Designing a minibinder against an acyl-CoA thioester hydrolase

An exposed strand edge poses a mixed chemical problem: its backbone offers hydrogen bonds that need precise alignment, while the surrounding side chains range from greasy to charged. The site considered here, on an acyl-CoA thioester hydrolase from Eubacteriales, combines such a strand with a helix and nearby loops. All structures and binding changes described are computational predictions, not experimental observations.

Target sequence, possibly one domain of the protein: MAAITDCEHLVQYYETDQMGVVHHSNYIRWFEEARTQLFEELGLGYKGMEEMGIISPVVGLTAKYKTMAKYCDTVVIRAEITRYTGVRFDIKYTIFDKETEQVRCTGTSEHCFINREGKVISMQKEKPVEHARFDELVNGKKG

Starting minibinder: GSLVIFAEMKRALENGEPVSFKVITRSAEKAARIFDDYMEPAHRFPDYMDGEVRLRFRDGEYTVTLKAEPKKN

Predicted complex (target, then binder):
């Protein structure tokens, strides 16, 4: 099971301006959609984590725009977990046009883990079973 | 706002110089608004400018930056 996913998205009318150009804020929403899909596919979905009292807020975010997406385009948002330490994880994003493969946007996000009180936690200490699964998914195939 | 950022990016492009903007705030809401405000101009010039918008939260503060420079020929 790889720590990467491709999330397809058909650009919607309400995501565009009068000229049919995607409003820039939607690229960050698309990052989140792909991230959510990735964690669901890995069995580490946010709802299940929240029920255990774990939230993983964004503590870093970058975006670089390459080309503009437009109404009726289908884009692919590729999200890959590139780092996991038990206290942090990082994701890399590439958004490209499904048909032409032209890159629209690239980015990264950095995340930590907090409890319901908002305190930063170590997954290894607080949730060792979940930590072992996460660590294996990201780091365990590099033997 | 966005109009000031557009004017400064246009000036930097005309002069062949880099430009940067930075705000630090403890407000998540303000940080999100500024990130959005920086993204619009960064998004409008991809053929001419290499632009990156970054948001980071550290030690109770959000830092939002836009860094842009003309693309090399």
């Amino acid at each position: 099971m790889a720590a990467i996913t491709d999330c397809e998205h058909l650009v919607q009318y309400y995501e565009t301006d009068q000229m049919g150009v995607v409003h820039h804020s939607n690229y960050i929403r698309w990052f989140e959609e792909a991230r959510t899909q990735l964690f669901e596919e890995l069995g580490l979905g946010y709802k299940g984590m929240e029920e255990m009292g774990i939230i993983s807020p964004v503590v870093g975010l970058t975006a670089k725009y390459k080309t503009m997406a437009k109404y009726c385009d289908t884009v692919v948002i590729r999200a890959e977990i590139t780092r996991y330490t038990g206290v942090r994880f990082d994701i890399k994003y590439t958004i490209f046009d499904k048909e032409t493969e032209q890159v629209r946007c690239t980015g990264t996000s950095e995340h930590c883990f907090i409890n319901r009180e908002g305190k930063v936690i170590s997954m290894q200490k607080e949730k060792p079973v979940e930590h072992a699964r996460f660590d294996e998914l990201v780091n365990g195939k590099k033997g | 706002g966005s109009l000031v950022i557009f004017a400064e990016m246009k000036r930097a492009l005309e002069n062949g110089e880099p430009v940067s903007f930075k705000v630090i705030t403890r407000s998540a809401e303000k940080a999100a608004r500024i990130f959005d405000d920086y993204m619009e101009p960064a998004h409008r010039f991809p053929d001419y400018m290499d632009g990156e918008v970054r948001l980071r939260f550290r030690d109770g503060e959000y830092t939002v930056t836009l860094k842009a420079e003309p693309k090399k020929n």

At the start, Val53, Leu55 and Phe57 in the binder's second strand made backbone hydrogen bonds with target Ala63, Leu61 and Val59, respectively. The binder's second helix lay against target His24, Ile28, Leu61 and Tyr65, and the following loop reached target Lys66. Each mutant was made from the working design, meaning the best binder up to that point.

1. Glu40Thr, in the second helix, was predicted to be damaging. The glutamate had rested against target His24, but the mutant could not be placed reliably on the target. Threonine is shorter and, being beta-branched, less suited to a helix, so either reach or helix stability may have suffered. Glu40 stayed.

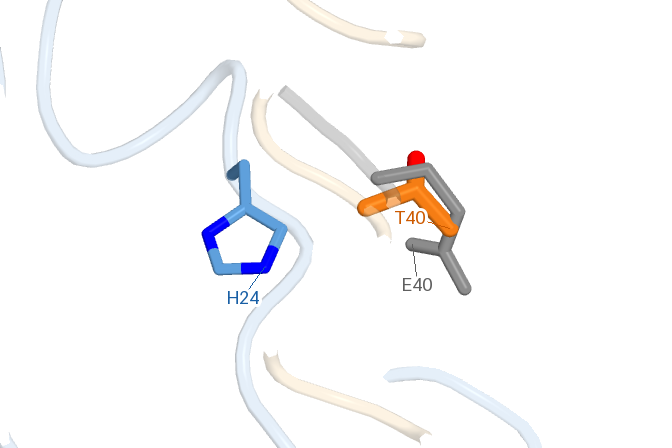
Glu40Thr beside target His24, with the old side chain in gray, the new one in orange and the target in blue. In every panel, a dashed line is a polar contact in that particular model; the text goes by what most predictions agree on, which may be fewer bonds.

2. With Met39Ile+Glu40Asp+Glu52Asn, computed binding went down sharply. Binder Met39 had extended from the helix to target His24, Ile28 and Tyr65, Glu40 had met target His24, and Glu52 on the strand had lain against target Thr62 and Lys64. No dependable bound arrangement emerged. Both helix mutations reduce reach and helical preference, a plausible cost, though no single mutation could be blamed. The set was dropped.

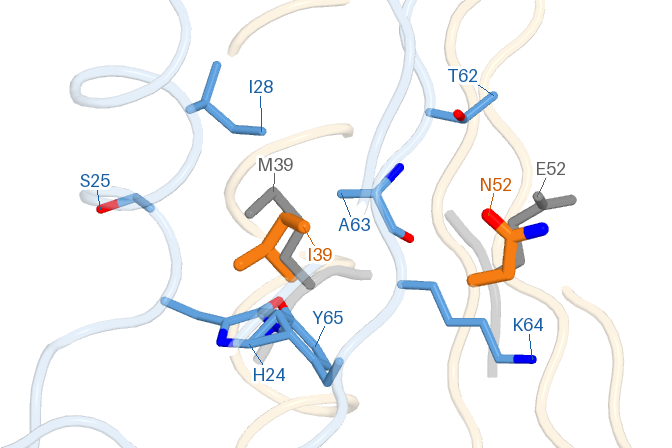
Met39Ile and Glu52Asn with target His24, Ile28, Thr62, Lys64 and Tyr65.

3. Pro46Gln+Gly51Ala+Phe57Leu greatly improved predicted binding. In the binder's loop, proline had touched target Lys66, whereas glutamine lay along target Tyr65, Thr67 and Met68 and hydrogen-bonded to the backbone of Thr67 and Met68. A flexible amide suits exposed peptide groups, making this an attractive but unisolated explanation. Strand positions 51 and 57 kept their contacts, and binder Asp36 gained a backbone hydrogen bond with target His24. This became the working design.

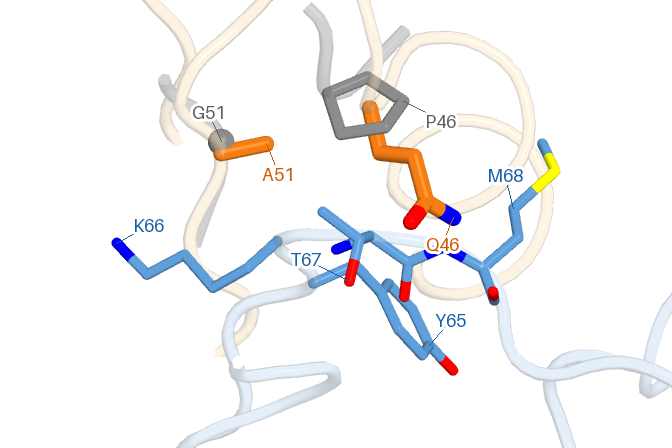
Pro46Gln and Gly51Ala with target Tyr65, Lys66, Thr67 and Met68.

4. Phe35Leu, in the second helix, was predicted to be advantageous. The ring had sat against target Ile28 and Leu61, while leucine only grazed Leu61. Binder Gln46 gained contact with target Lys66, and binder Asp36 lost its new hydrogen bond. These contacts did not readily explain the gain. Leu35 was carried forward.

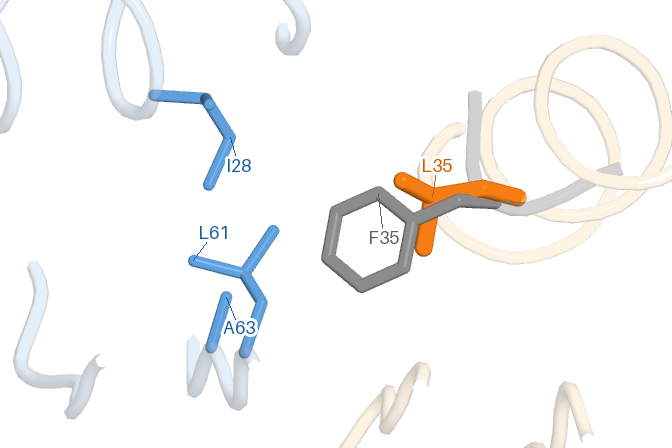
Phe35Leu with target Ile28, Leu61 and Ala63.

5. Arg54Trp strongly reduced predicted binding. On the binder's strand, arginine had leaned on target Thr62 and formed a salt bridge with target Glu110. Tryptophan met target Lys64 instead, and binder Glu52 left target Thr62 while gaining a salt bridge to that lysine. A bulky neutral ring was apparently a poor substitute for a flexible cation on this polar face. Arg54 was retained.

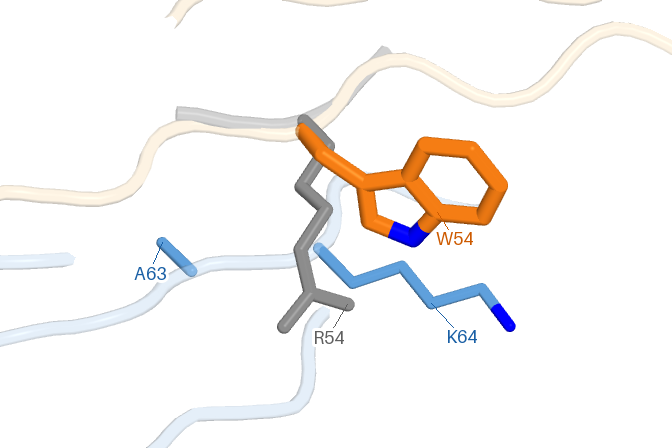
Arg54Trp with target Ala63 and Lys64, the old binder superimposed on the new pose.

6. Computed binding fell steeply with Glu40Pro+Gln46Leu+Glu52Arg. Binder Leu46 still touched target Tyr65 and Met68 but had no side-chain amide to bond to the loop backbone. Pro40, a likely helix breaker, only brushed target His24, and Arg52 put positive charge beside target Lys64. Any of these could have outweighed the contacts gained elsewhere, including a salt bridge from binder Asp36 to target Arg29. None of the mutations was kept.

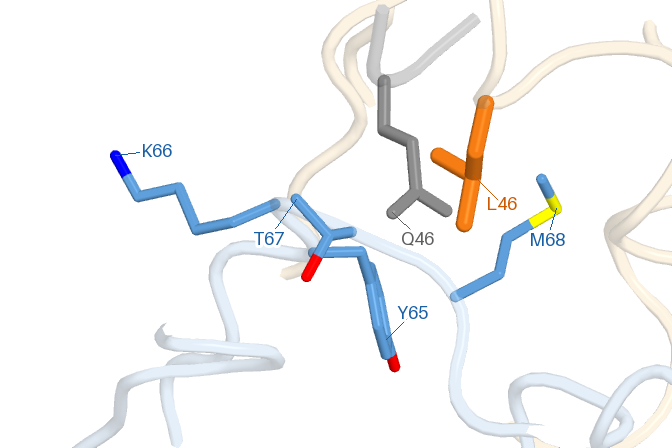
Gln46Leu with target Tyr65, Lys66, Thr67 and Met68.

7. Leu57Phe, a reversion on the strand, left predicted binding essentially unchanged. Both residues touched target Val59 and made the same backbone hydrogen bond with it. This suggested that mutant 3 owed its gain mainly to Gln46, Ala51 or both. The working design kept Leu57.

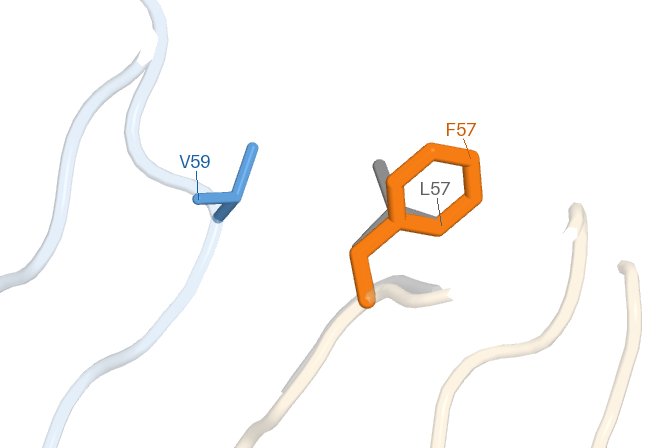
Leu57Phe beside target Val59.

8. Leu55Phe was predicted to be tolerated, with no clear gain. The strand's backbone bond to target Leu61 persisted, and the ring added contact with target Gly60 and Leu61. The backbone pairing probably mattered more here than the extra surface covered. Leu55 stayed.

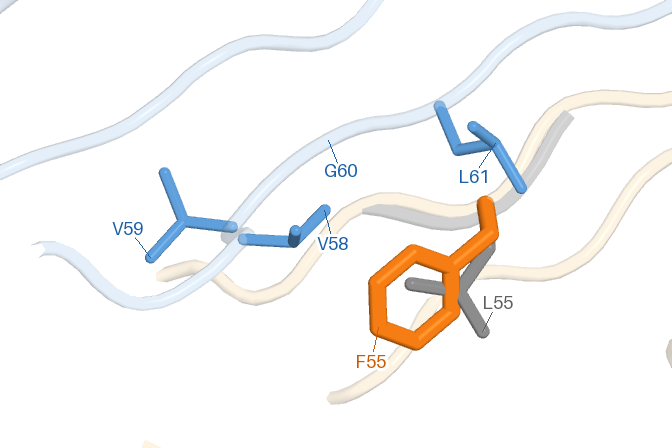
Leu55Phe with target Val58, Val59, Gly60 and Leu61.

9. Glu40Tyr+Arg54Glu+Leu57Lys reduced predicted binding. Binder Tyr40 still met target His24, and Lys57 kept the backbone bond to target Val59 but no longer nestled against it. Binder Glu54 stayed on target Thr62 while losing the salt bridge to target Glu110. As with mutant 5, removing the cation may have hurt, although here it was not the only change. The mutant was set aside.

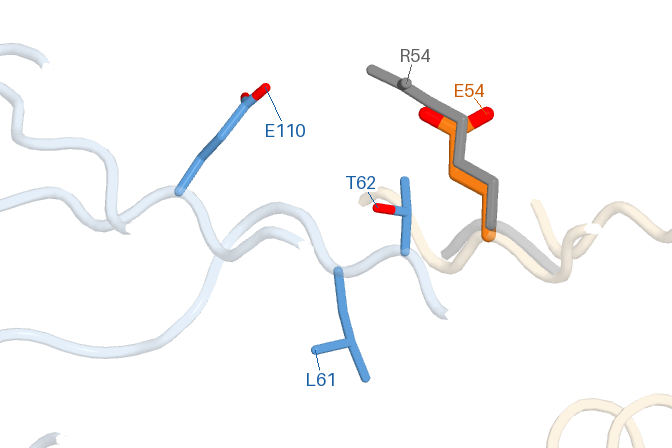
Arg54Glu with target Leu61, Thr62 and Glu110.

10. With Ser27Asp+Leu35Phe+Met39Ser, computed binding went up. On the binder's helix, Ser39 gave up methionine's contact with target Ile28, remained against target His24 and Tyr65, and added a hydrogen bond to that tyrosine. The restored Phe35 covered target Ile28 and Leu61. Loop position 27 made no lasting target contact before or after, and binder His43 lost its bond to the backbone of target Val22. Since leucine had been preferred at 35 alongside Met39, the ring may fit better beside a small neighbor, or the other mutations may have offset its cost. All three entered the working design.

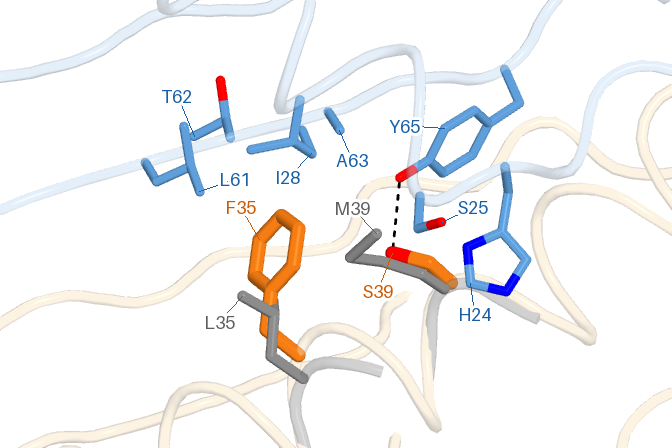
Met39Ser and Leu35Phe with target His24, Ile28, Leu61 and Tyr65.

11. Asp36Ala+Ala42Ser+Leu55Phe was predicted to be damaging. On the helix, Ala36 skimmed target His24 but lost aspartate's light touch on target Ser25, while Ser42 met target Tyr65 as alanine had. Binder Glu40 gained a hydrogen bond to target His24, and Gln46 traded its bond to the backbone of target Met68 for one to Lys66. Phe55 behaved as in mutant 8, where it was neutral, so suspicion fell on the helix mutations, though the contacts gave no clear cause. The set was discarded.

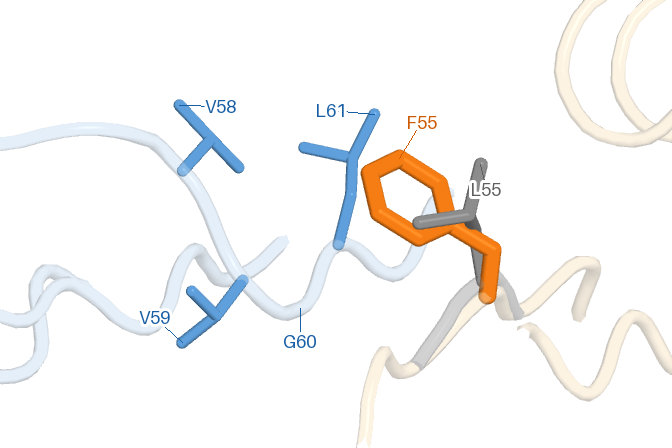
Leu55Phe alongside target Val58 through Leu61.

12. Predicted binding was about the same with Ser2Pro. This position in the binder's first helix had no persistent target contact with either side chain. Binder Gln46 switched partners as in mutant 11, suggesting that the switch itself cost little. Ser2 remained.

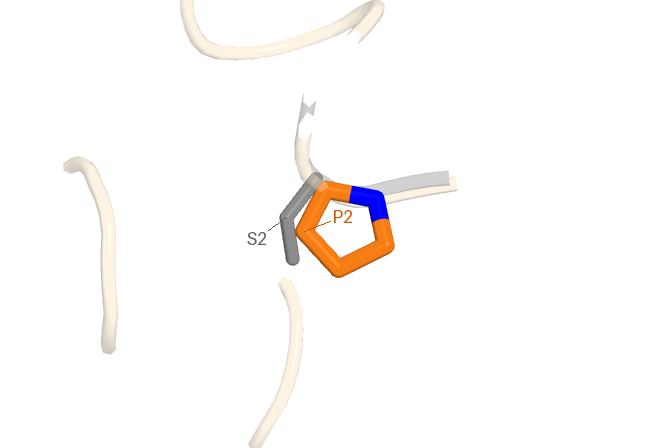
Ser2Pro, with no target residue near enough to be drawn.

13. Phe35Glu+Ser39Thr+His43Phe was predicted to be severely damaging. The binder shifted, leaving Glu35 only loosely near target Ile28 and Leu61, a nonpolar patch ill suited to a carboxylate. Binder Ser39 and His43 had both engaged target His24 and Tyr65, but neither replacement held a stable contact, and Gln46 lost its bond to target Thr67. New interactions, including a salt bridge from binder Arg44 to target Asp17, evidently did not compensate. The working design stood.

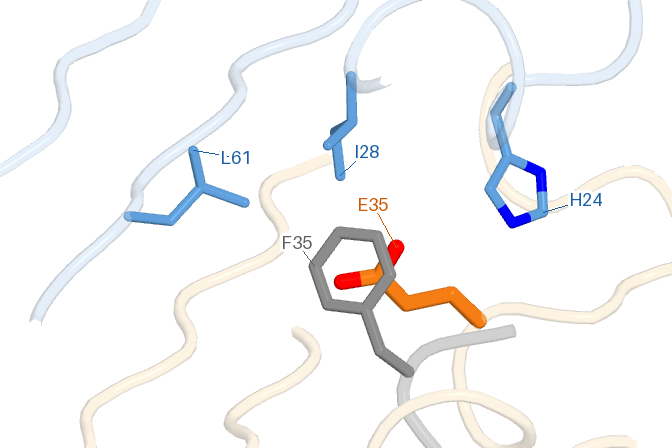
Phe35Glu with target His24, Ile28 and Leu61, the old binder superimposed on the new pose.

14. Glu29Asp left computed binding effectively unchanged. Although on the second helix, neither residue engaged the target consistently, and the charge was conserved. Glu29 was kept.

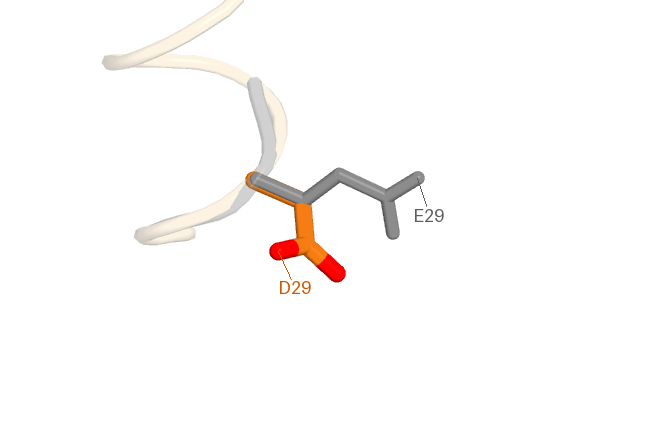
Glu29Asp, with no target residue close enough to show.

15. For Ser39Phe+Val53Ala+Arg56Ser, predicted binding was greatly reduced. No trustworthy complex was obtained, so only the old contacts offered clues. Phenylalanine could not reproduce the hydrogen bond from binder Ser39 to target Tyr65, and its rigid ring may not have fitted where flexible methionine once had. Alanine favors strands less than Val53, which had paired with target Ala63. Binder Arg56 had by then only grazed target Val59 and Gly60. Nothing was carried forward.

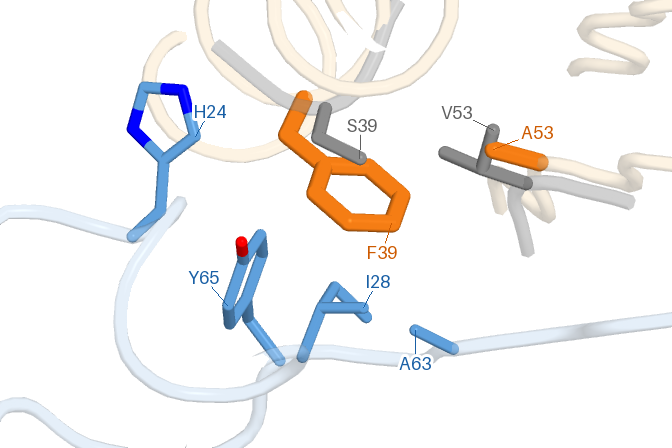
Ser39Phe and Val53Ala with target His24, Ile28, Ala63 and Tyr65.

16. Phe35Glu+Asp36Ala+Ala42Gln, all on the second helix, sent computed binding far down. The mutant's placement was too uncertain to assign contacts. A charge again replaced the ring facing target Ile28 and Leu61, and glutamine may have crowded the spot where binder Ala42 met target Tyr65. Asp36 had only brushed target His24 and Ser25. The effects could not be separated, and the set was dropped.

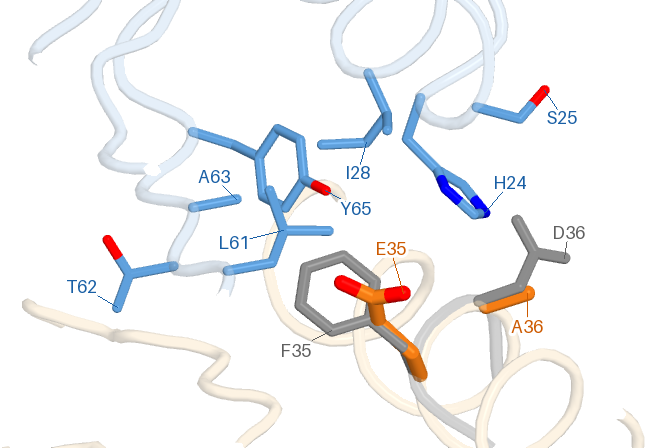
Phe35Glu and Asp36Ala with target His24, Ser25, Ile28 and Leu61, the mutant superimposed on the earlier design's pose.

17. Ser39Met+Gln46Pro+Leu57Phe, which restored three starting residues, was predicted to be highly damaging. Binder Met39 regained target Ile28 but lost the hydrogen bond to target Tyr65. Pro46 touched target Lys66, Thr67 and Met68 without bonding to their backbone. Phe57 kept only its backbone bond to target Val59. As Leu57Phe alone had been neutral, the lost hydrogen bonds at 39 and 46 were the likelier cause. The reversions were not adopted.

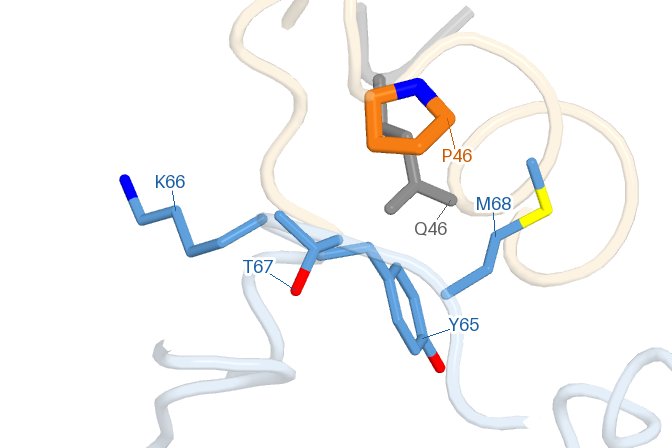
Gln46Pro with target Tyr65, Lys66, Thr67 and Met68.

The best design overall was mutant 10, which differed from the start by Ser27Asp+Met39Ser+Pro46Gln+Gly51Ala+Phe57Leu. Its predicted binding was greatly improved over the start, and its interface was modelled with confidence.

Final sequence: GSLVIFAEMKRALENGEPVSFKVITRDAEKAARIFDDYSEPAHRFQDYMDAEVRLRLRDGEYTVTLKAEPKKN

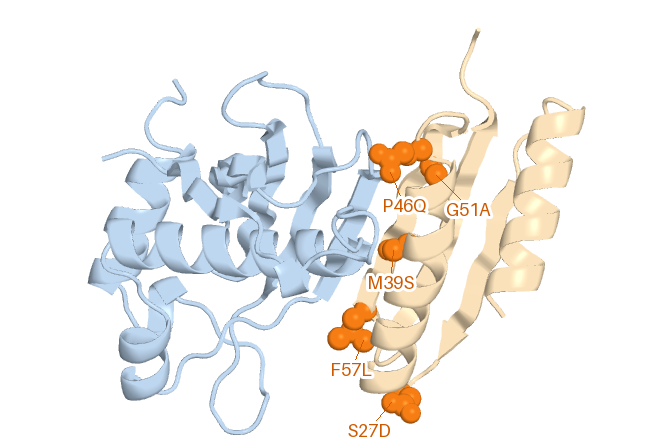
The final complex, with the target in pale blue, the binder in pale orange and side chains that differ from the start as orange spheres.

For this target, the predictions favor a binder strand whose backbone pairs through positions 53, 55 and 57 with target Ala63, Leu61 and Val59. Leucine and phenylalanine served about equally at 55 and 57. Arginine was preferred at 54, against target Thr62, although its salt bridge to target Glu110 was not evident in the final complex. On the helix, they favor a hydrophobic residue at 35 facing target Ile28 and Leu61, glutamate at 40 beside target His24, and small Ser39 and Ala42 together with His43 around target Tyr65. In the loop, they favor glutamine at 46, whose amide can bond to the backbone of target Thr67 and Met68.

The clearest things to avoid are threonine at 40 and tryptophan at 54, each predicted to be damaging alone. Combined mutants also argue, less directly, against negative charge at 35 or 54, positive charge at 52, branched or aromatic residues at 39, proline in the contact helix, and a side chain at 46 that cannot form hydrogen bonds.